Mutations in a nanobody designed against a YlxR domain-containing protein

The target was a YlxR domain-containing protein from Chloroflexota.

Target sequence: MKHTRPKHVPERTCIGCREIRPKRELIRIVRTESGGVEIDQTGKRSGRGAYLCKAKTCWEAGLKKEHLDRALRMKIAAEDRRRMAQYGETLPG

Starting nanobody, numbered sequentially rather than by an antibody scheme: DVQLVESGGGLVQAGGSLRLSCAASGFTFSSYVMYWGRQAPGKGREWVSGISTDGSVAAYASSVKGRFTISRDNAKNTLYLQMNNLKPEDTALYYCARRVTYGGKYRYYWGQGTQVTVSS

This is the structural model for those sequences.
């Protein structure tokens, strides 16, 4: 029996770069009950989520084509897409 | 000439608060995403926070999230950083910056910085 417990580090795949990273290093985007898309500040909102690194390049990649749409299984409205792109611009390049 | 002038730094005890300001001139402030970065002694420059052109969206480094709040006042051409619950590891020279693109590459225009020193 080992003396140390393994550290539980939940991991998720970034839809931009496709790398697996600790969940705490990623930003979760969630489908809302109203049919929109929002940043999940707590990581605890129910519903389908998608994950992106805290990097502008990953947000550019993840928002191309329908990557985010497929991950959330919804058609993302233009206004929500603009808000997500705006958020990506605030991140380091 | 583009100028970014930071102020509001100083010496503060751990647990304390400071509010930094960055006065911008020489460019259309409201058209640029703005950033705070910092550099601790003997370390490289670290990104701290960024804020959208209209101030409605902001992002933070994990080390400061929940303690620091970035904001801007586009009418006064001023960027702010409210720093609460300061820790000794927050000791650094703090810079504001705007990002520009040259030939498809990003370049940051930084101010001179304002010193923040947090005593234990």
């Amino acid at each position: 029996m080992k003396h140390t417990r393994p550290k539980h580090v939940p991991e998720r795949t970034c839809i931009g770069c496709r790398e697996i990273r600790p969940k705490r290093e990623l930003i979760r985007i969630v489908r809302t009950e109203s049919g929109g898309v929002e940043i999940d500040q707590t990581g605890k909102r129910s519903g389908r989520g998608a994950y992106l690194c805290k990097a502008k390049t990953c947000w550019e990649a993840g928002l191309k084509k329908e990557h985010l749409d497929r991950a959330l299984r919804m058609k993302i409205a233009a206004e929500d897409r603009r808000r997500m792109a705006q958020y990506g611009e605030t991140l380091p390049g | 000439d583009v100028q970014l002038v930071e102020s509001g730094g100083g010496l503060v005890q751990a647990g304390g608060s400071l509010r930094l300001s960055c006065a911008a001139s020489g460019f259309t402030f409201s058209s640029y995403v703005m950033y705070w970065g910092r550099q601790a002694p003997g370390k490289g420059r670290e990104w701290v926070s960024g804020i959208s052109t209209d101030g409605s969206v902001a992002a933070y480094a994990s080390s400061v999230k929940g303690r620091f709040t970035i904001s801007r006042d586009n009418a006064k051409n001023t960027l702010y950083l409210q720093m609460n619950n300061l820790k000794p590891e927050d000791t650094a020279l703090y810079y504001c910056a705007r990002r520009v693109t040259y030939g498809g590459k990003y370049r940051y225009y930084w101010g001179q910085g304002t010193q923040v020193t947090v005593s234990s």

All structures and effects described here were computed, and none was confirmed by experiment.

The first step combined Y35L and V57F, and predicted affinity fell sharply. In the starting design, Tyr35 of CDR1 hydrogen bonded to the backbone of target Glu89 and lay against Thr90, while Val57 of CDR2 rested on target Gln86 and Tyr87. The variant could not be placed reliably on the target. Leucine lacks the tyrosine hydroxyl, and phenylalanine may have crowded the target helix, but the two effects could not be separated.

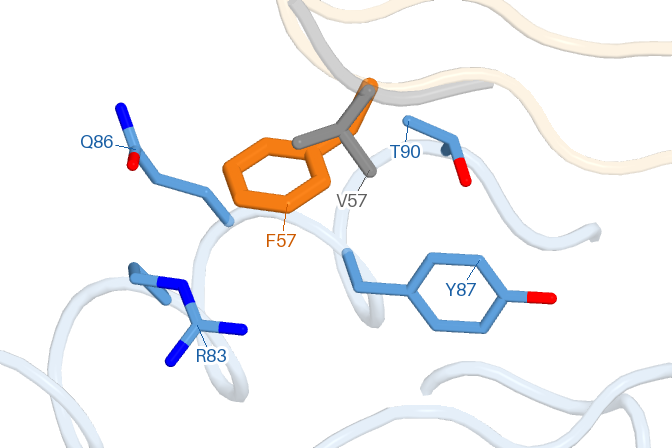
V57F beside target Arg83, Gln86, Tyr87 and Thr90, with the old side chain gray, the new one orange and target residues blue. Each close-up shows one of several predicted models, with close polar atoms joined by dashes; the description keeps to bonds found in a majority of the models.

S52N, also made on the starting design, was predicted to be damaging. Ser52 of CDR2 had sat against target Gln86, and with asparagine the model found no dependable binding arrangement. The larger amide may have needed more room than this site offered.

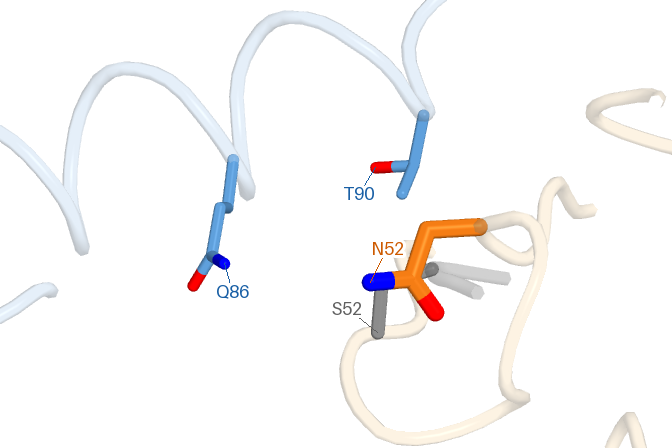
S52N with target Gln86 and Thr90.

Pairing G50Q with A58W lowered predicted affinity greatly. Both small CDR2 residues had grazed target Thr90, and Ala58 also brushed target Tyr87. No trustworthy complex emerged for the variant. Light contact need not mean spare space, and either larger side chain could have obstructed the approach to the helix.

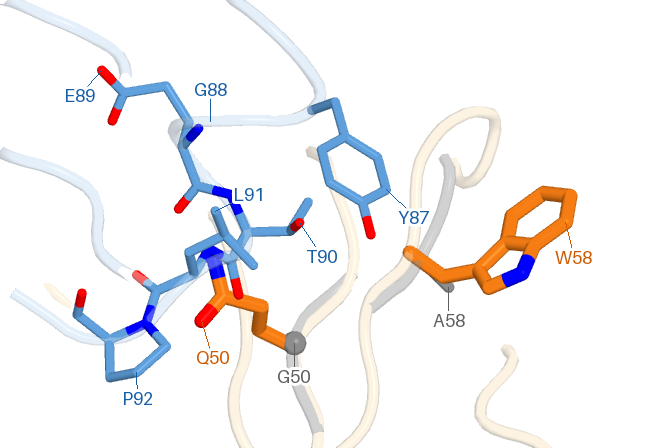
G50Q and A58W overlaid on the parent's pose, with target residues Tyr87 through Pro92.

The next step, V33L with G50K, was predicted to be severely damaging. Val33 of CDR1 had leaned on target Glu89, and Gly50 had just reached target Thr90, but the variant's placement was uncertain. As with glutamine, a long side chain at binder position 50 was a plausible cause, although the leucine may have contributed.

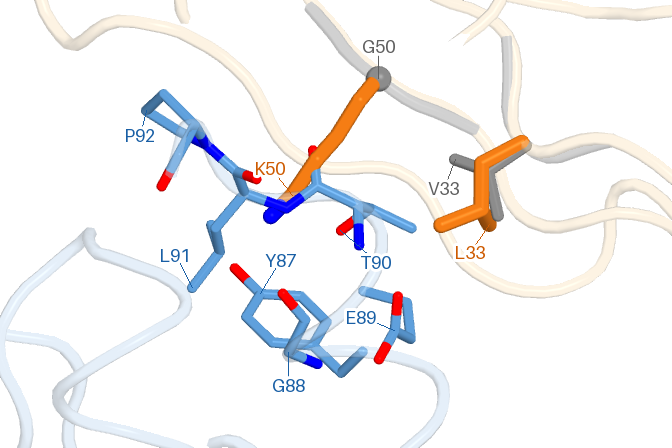
V33L and G50K overlaid on the parent's pose, with target residues Tyr87 through Pro92.

V33T and A58V together were predicted to be tolerated. Binder Thr33 only skimmed target Glu89 and Thr90, where valine had pressed against Glu89, and binder Val58 kept alanine's faint contact with target Tyr87 and Thr90. Threonine resembles valine in shape, and the growth at position 58 was modest, which probably limited the disturbance. Neither mutation was kept.

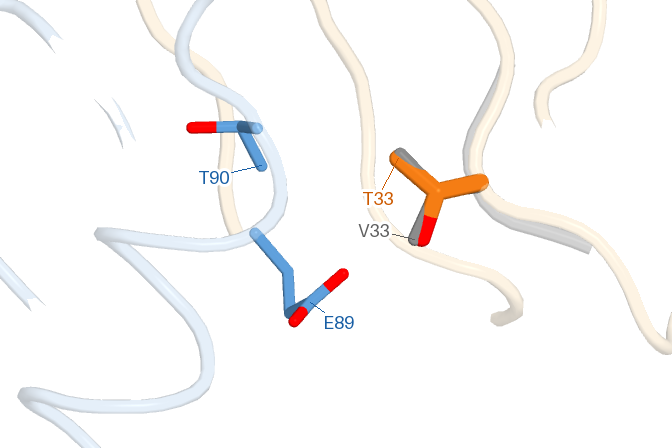
V33T with target Glu89 and Thr90.

With V57I and V100I, predicted affinity rose. Binder Ile57 lay on target Gln86 and Tyr87 just as valine had, while position 100 in CDR3 made no consistent contact before or after. The extra carbon at position 57 may have covered the helix surface more fully, but neither mutation was tested alone. This variant became the parent.

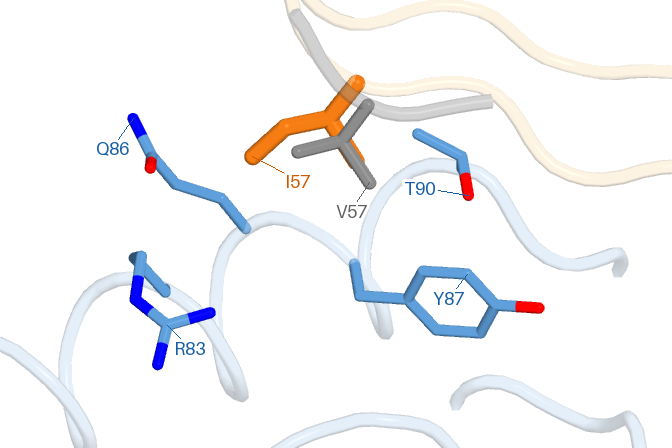
V57I with target Arg83, Gln86, Tyr87 and Thr90.

Y108F in CDR3 was predicted to be advantageous. Tyr108 had hydrogen bonded to the backbone of Gly93, the last residue of the target sequence, whereas Phe108 settled against target Pro92. Elsewhere, framework Trp47 gained a hydrogen bond to the backbone of target Thr90, and binder Arg99 lost its salt bridge to target Glu89. Aromatic rings sit well against proline, and removing the hydroxyl apparently let the target's tail seat in a way that outweighed the lost polar contacts. The mutation was carried forward.

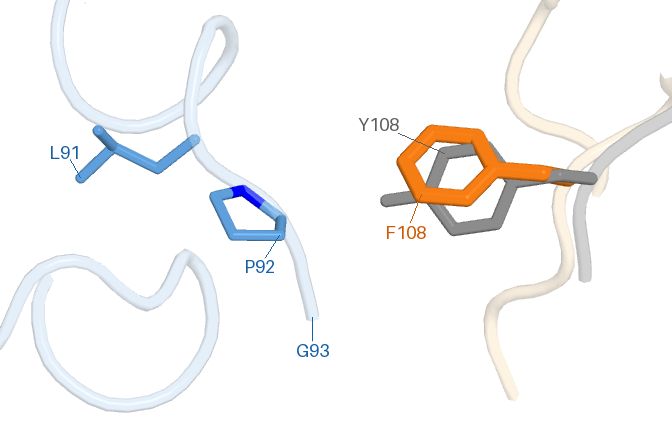
Y108F with target Leu91, Pro92 and Gly93.

When V33Y and Y106W were added to this parent, predicted affinity fell. Binder Tyr33 retained the contact with target Glu89 and also reached Thr90. In CDR3, Tyr106 had spanned target Lys56, Thr57, Glu60 and Gly93, with a hydrogen bond to Glu60. Trp106 instead lay on target Pro92 and Gly93 and bonded to the Gly93 backbone. Giving up the helix that carries Glu60 was a likely cost, though Tyr33 could have shared the blame.

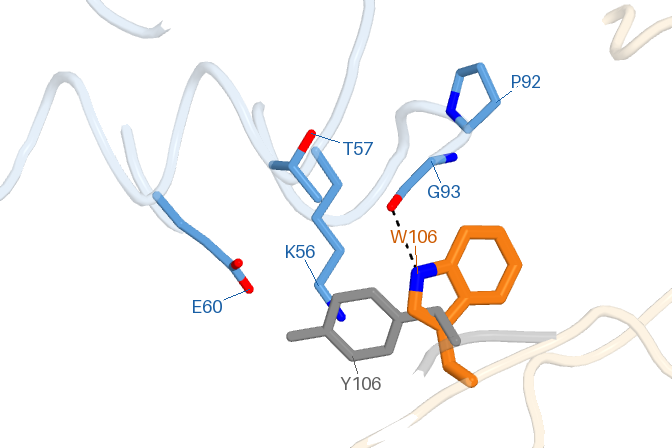
Y106W with target Lys56, Thr57, Glu60, Pro92 and Gly93.

I51P brought a steep fall in predicted affinity. Ile51 of CDR2 had only a glancing contact with target Thr90, too little to explain why the variant had no reliable docking position. Proline removes a backbone hydrogen bond donor and restricts the chain, so it may have distorted the strand supporting neighbouring interface residues.

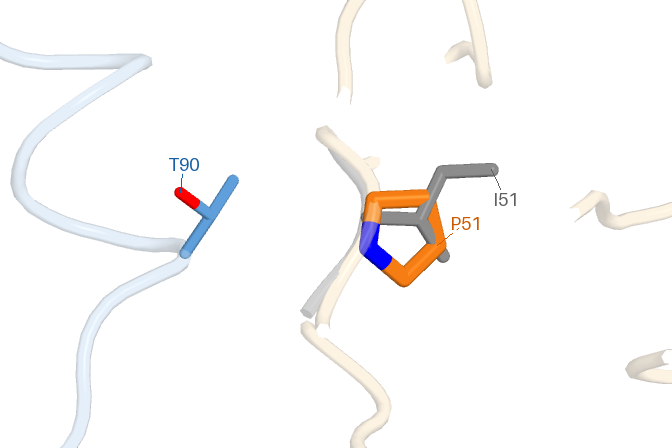
I51P overlaid on the parent's pose, with target Thr90.

T101I left predicted affinity essentially unchanged. Neither threonine nor isoleucine at this CDR3 position engaged the target consistently, so the added hydrophobic surface presumably had nothing to cover. The parent was retained.

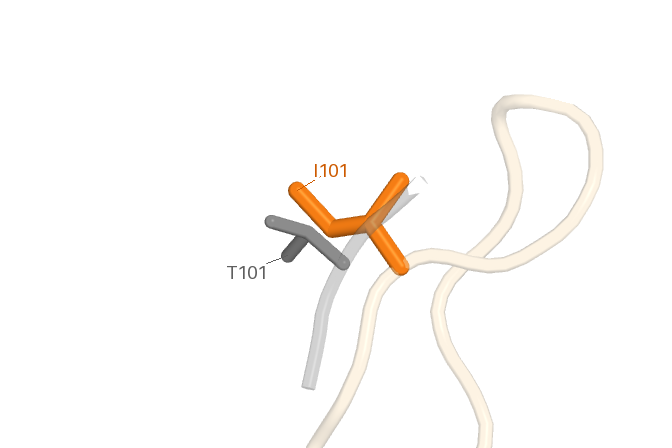
T101I, with no target residue near enough to be drawn.

S52N was then tried on the parent carrying Ile57, Ile100 and Phe108, where it was predicted to be highly damaging. Here Ser52 merely brushed target Thr90, yet asparagine again left the complex poorly defined. A loss in both backgrounds suggested that serine's small size mattered more than any particular contact.

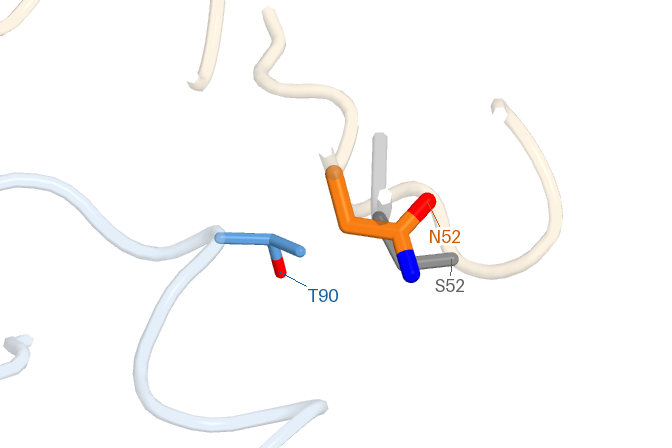
S52N with target Thr90.

The combination of Y32R, A58T and G103R raised predicted affinity. Binder positions 32 in CDR1 and 103 in CDR3 had no lasting contact with the target in either design, and Thr58 touched target Tyr87 and Thr90 as lightly as alanine had. The contacts did not explain the gain, and no single mutation could be credited. All three passed into the new parent.

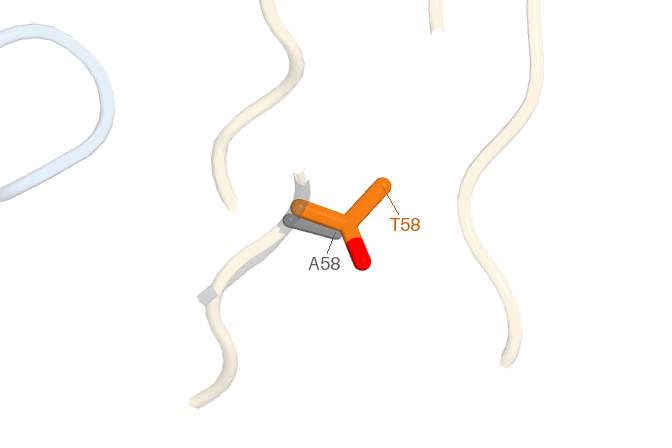
A58T, with no target residue near enough to be drawn.

Y35W together with S52N made predicted affinity fall a long way. In the parent, Tyr35 still bonded to the backbone of target Glu89 and rested on Thr90, which binder Ser52 grazed. The variant yielded no credible arrangement. Tryptophan is wider than tyrosine and holds its hydrogen bond donor in a different place, but S52N had been damaging alone, so this step said little about tryptophan itself.

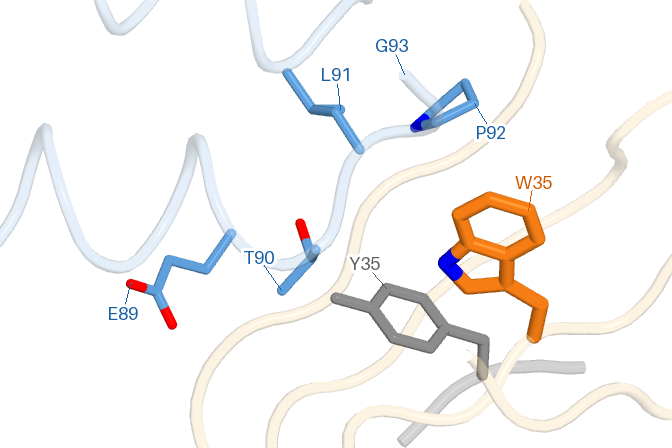
Y35W with target residues Glu89 through Gly93.

Y106K on its own was predicted to be damaging. The tyrosine's contacts with target Lys56, Thr57, Glu60 and Gly93 disappeared, including the hydrogen bond to Glu60. Rather than pairing with that glutamate, the new lysine sat near the positive charge of target Lys56. Binder Arg99 also lost its bond to the backbone of target Glu89, and binder Phe108 came away from target Pro92. The ring therefore seemed to help hold the surrounding interface together, and charge repulsion may have added to the loss.

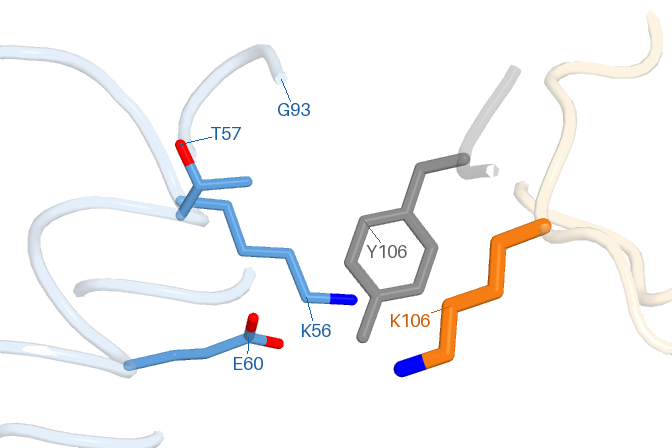
Y106K with target Lys56, Thr57, Glu60 and Gly93.

A step combining G50Y, R99D and Y106R cut predicted affinity drastically. Arg99 of CDR3 had lain against target Lys56 and hydrogen bonded to the backbone of target Glu89, Leu91 and Gly93. The variant could not be positioned with confidence. Aspartate cannot donate such bonds, tyrosine added bulk where Gly50 had approached target Thr90, and arginine replaced the Tyr106 ring with a positive charge. Any of these could have been responsible.

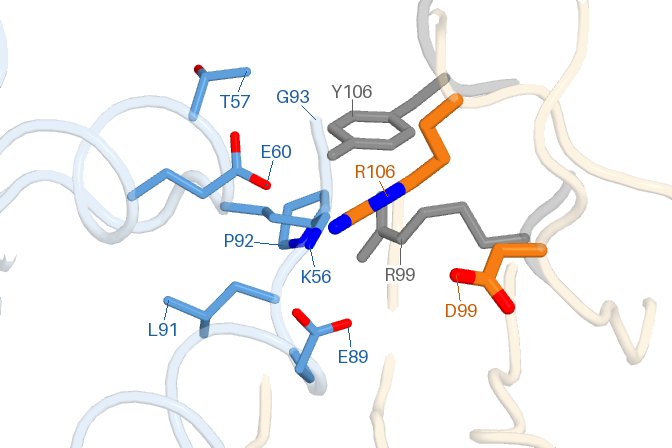
Y106R and R99D overlaid on the parent's pose, with target residues including Lys56, Glu60, Glu89, Leu91 and Gly93.

With R99N alone, predicted affinity fell. Binder Asn99 hardly reached target Lys56 and made none of arginine's backbone hydrogen bonds. The mutation removed a positive charge from beside that lysine, and binder Tyr35 gained a hydrogen bond to it, but this did not compensate. Arginine's reach and multiple donors appeared to be worth more than the repulsion cost.

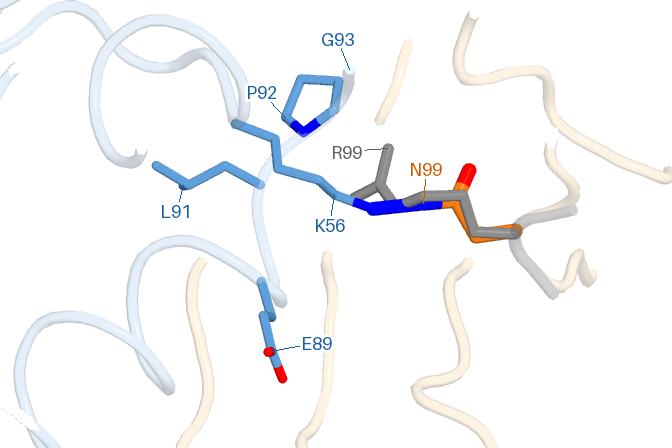
R99N with target Lys56, Glu89, Leu91, Pro92 and Gly93.

I57T paired with F108A was predicted to be very damaging. Binder Ile57 had covered target Gln86 and Tyr87, and binder Phe108 had covered target Pro92. With both made smaller, no well-defined complex remained. Lost nonpolar contact on two sides of the interface was the probable reason, though each mutation's share was unknown.

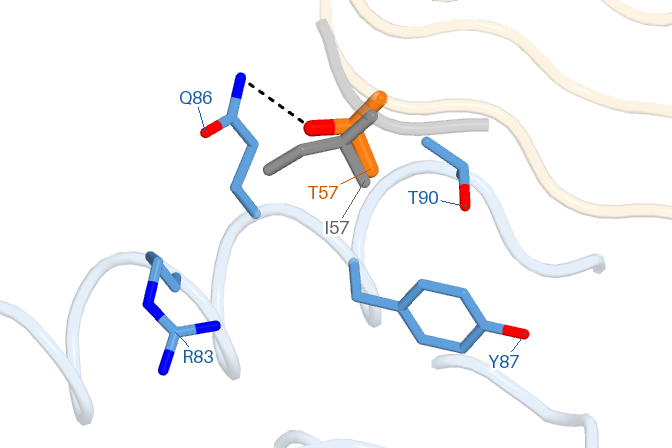
I57T with target Arg83, Gln86, Tyr87 and Thr90.

The best design overall carried Y32R, V57I, A58T, V100I, G103R and Y108F. Its predicted affinity was far above that of the starting nanobody, and its interface was modelled with confidence.

Final sequence: DVQLVESGGGLVQAGGSLRLSCAASGFTFSSRVMYWGRQAPGKGREWVSGISTDGSITAYASSVKGRFTISRDNAKNTLYLQMNNLKPEDTALYYCARRITYRGKYRFYWGQGTQVTVSS

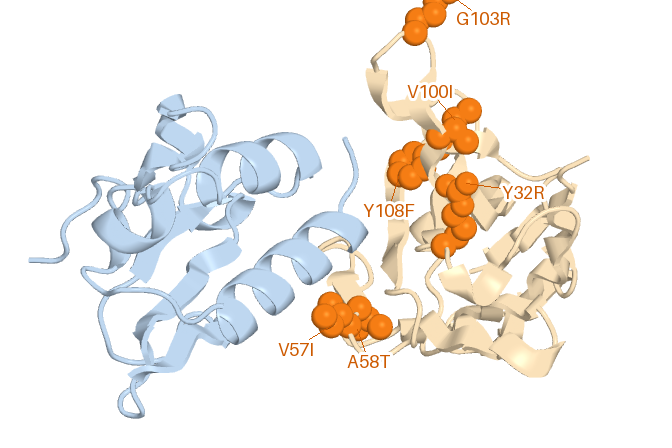
The whole final complex, with the target pale blue, the binder pale orange and side chains that differ from the start as orange spheres.

The predictions favored a binder that held the target's last helix and tail, from Gln86 to Gly93, through backbone hydrogen bonds and nonpolar contact. Binder Tyr35, Trp47 and Arg99 supplied the bonds, with the long arginine preferred despite the nearby target Lys56. The nonpolar contact came from compact residues at binder positions 33 and 59, a branched hydrophobic one at 57, and the rings of Trp47 and Phe108 against target Pro92. Binder Tyr106 linked the tail to the target helix bearing Lys56 and Glu60, and framework Ser62 added a hydrogen bond to target Lys54.

The predictions also favored leaving binder Gly50, Ile51 and Ser52 alone, however slight their contacts looked. Single mutations argued against proline at 51, asparagine at 52 or 99, and lysine at 106. Bulk at 50, replacement of Tyr35, and smaller side chains at 57 and 108 also looked best avoided, although that evidence came only from combined mutations.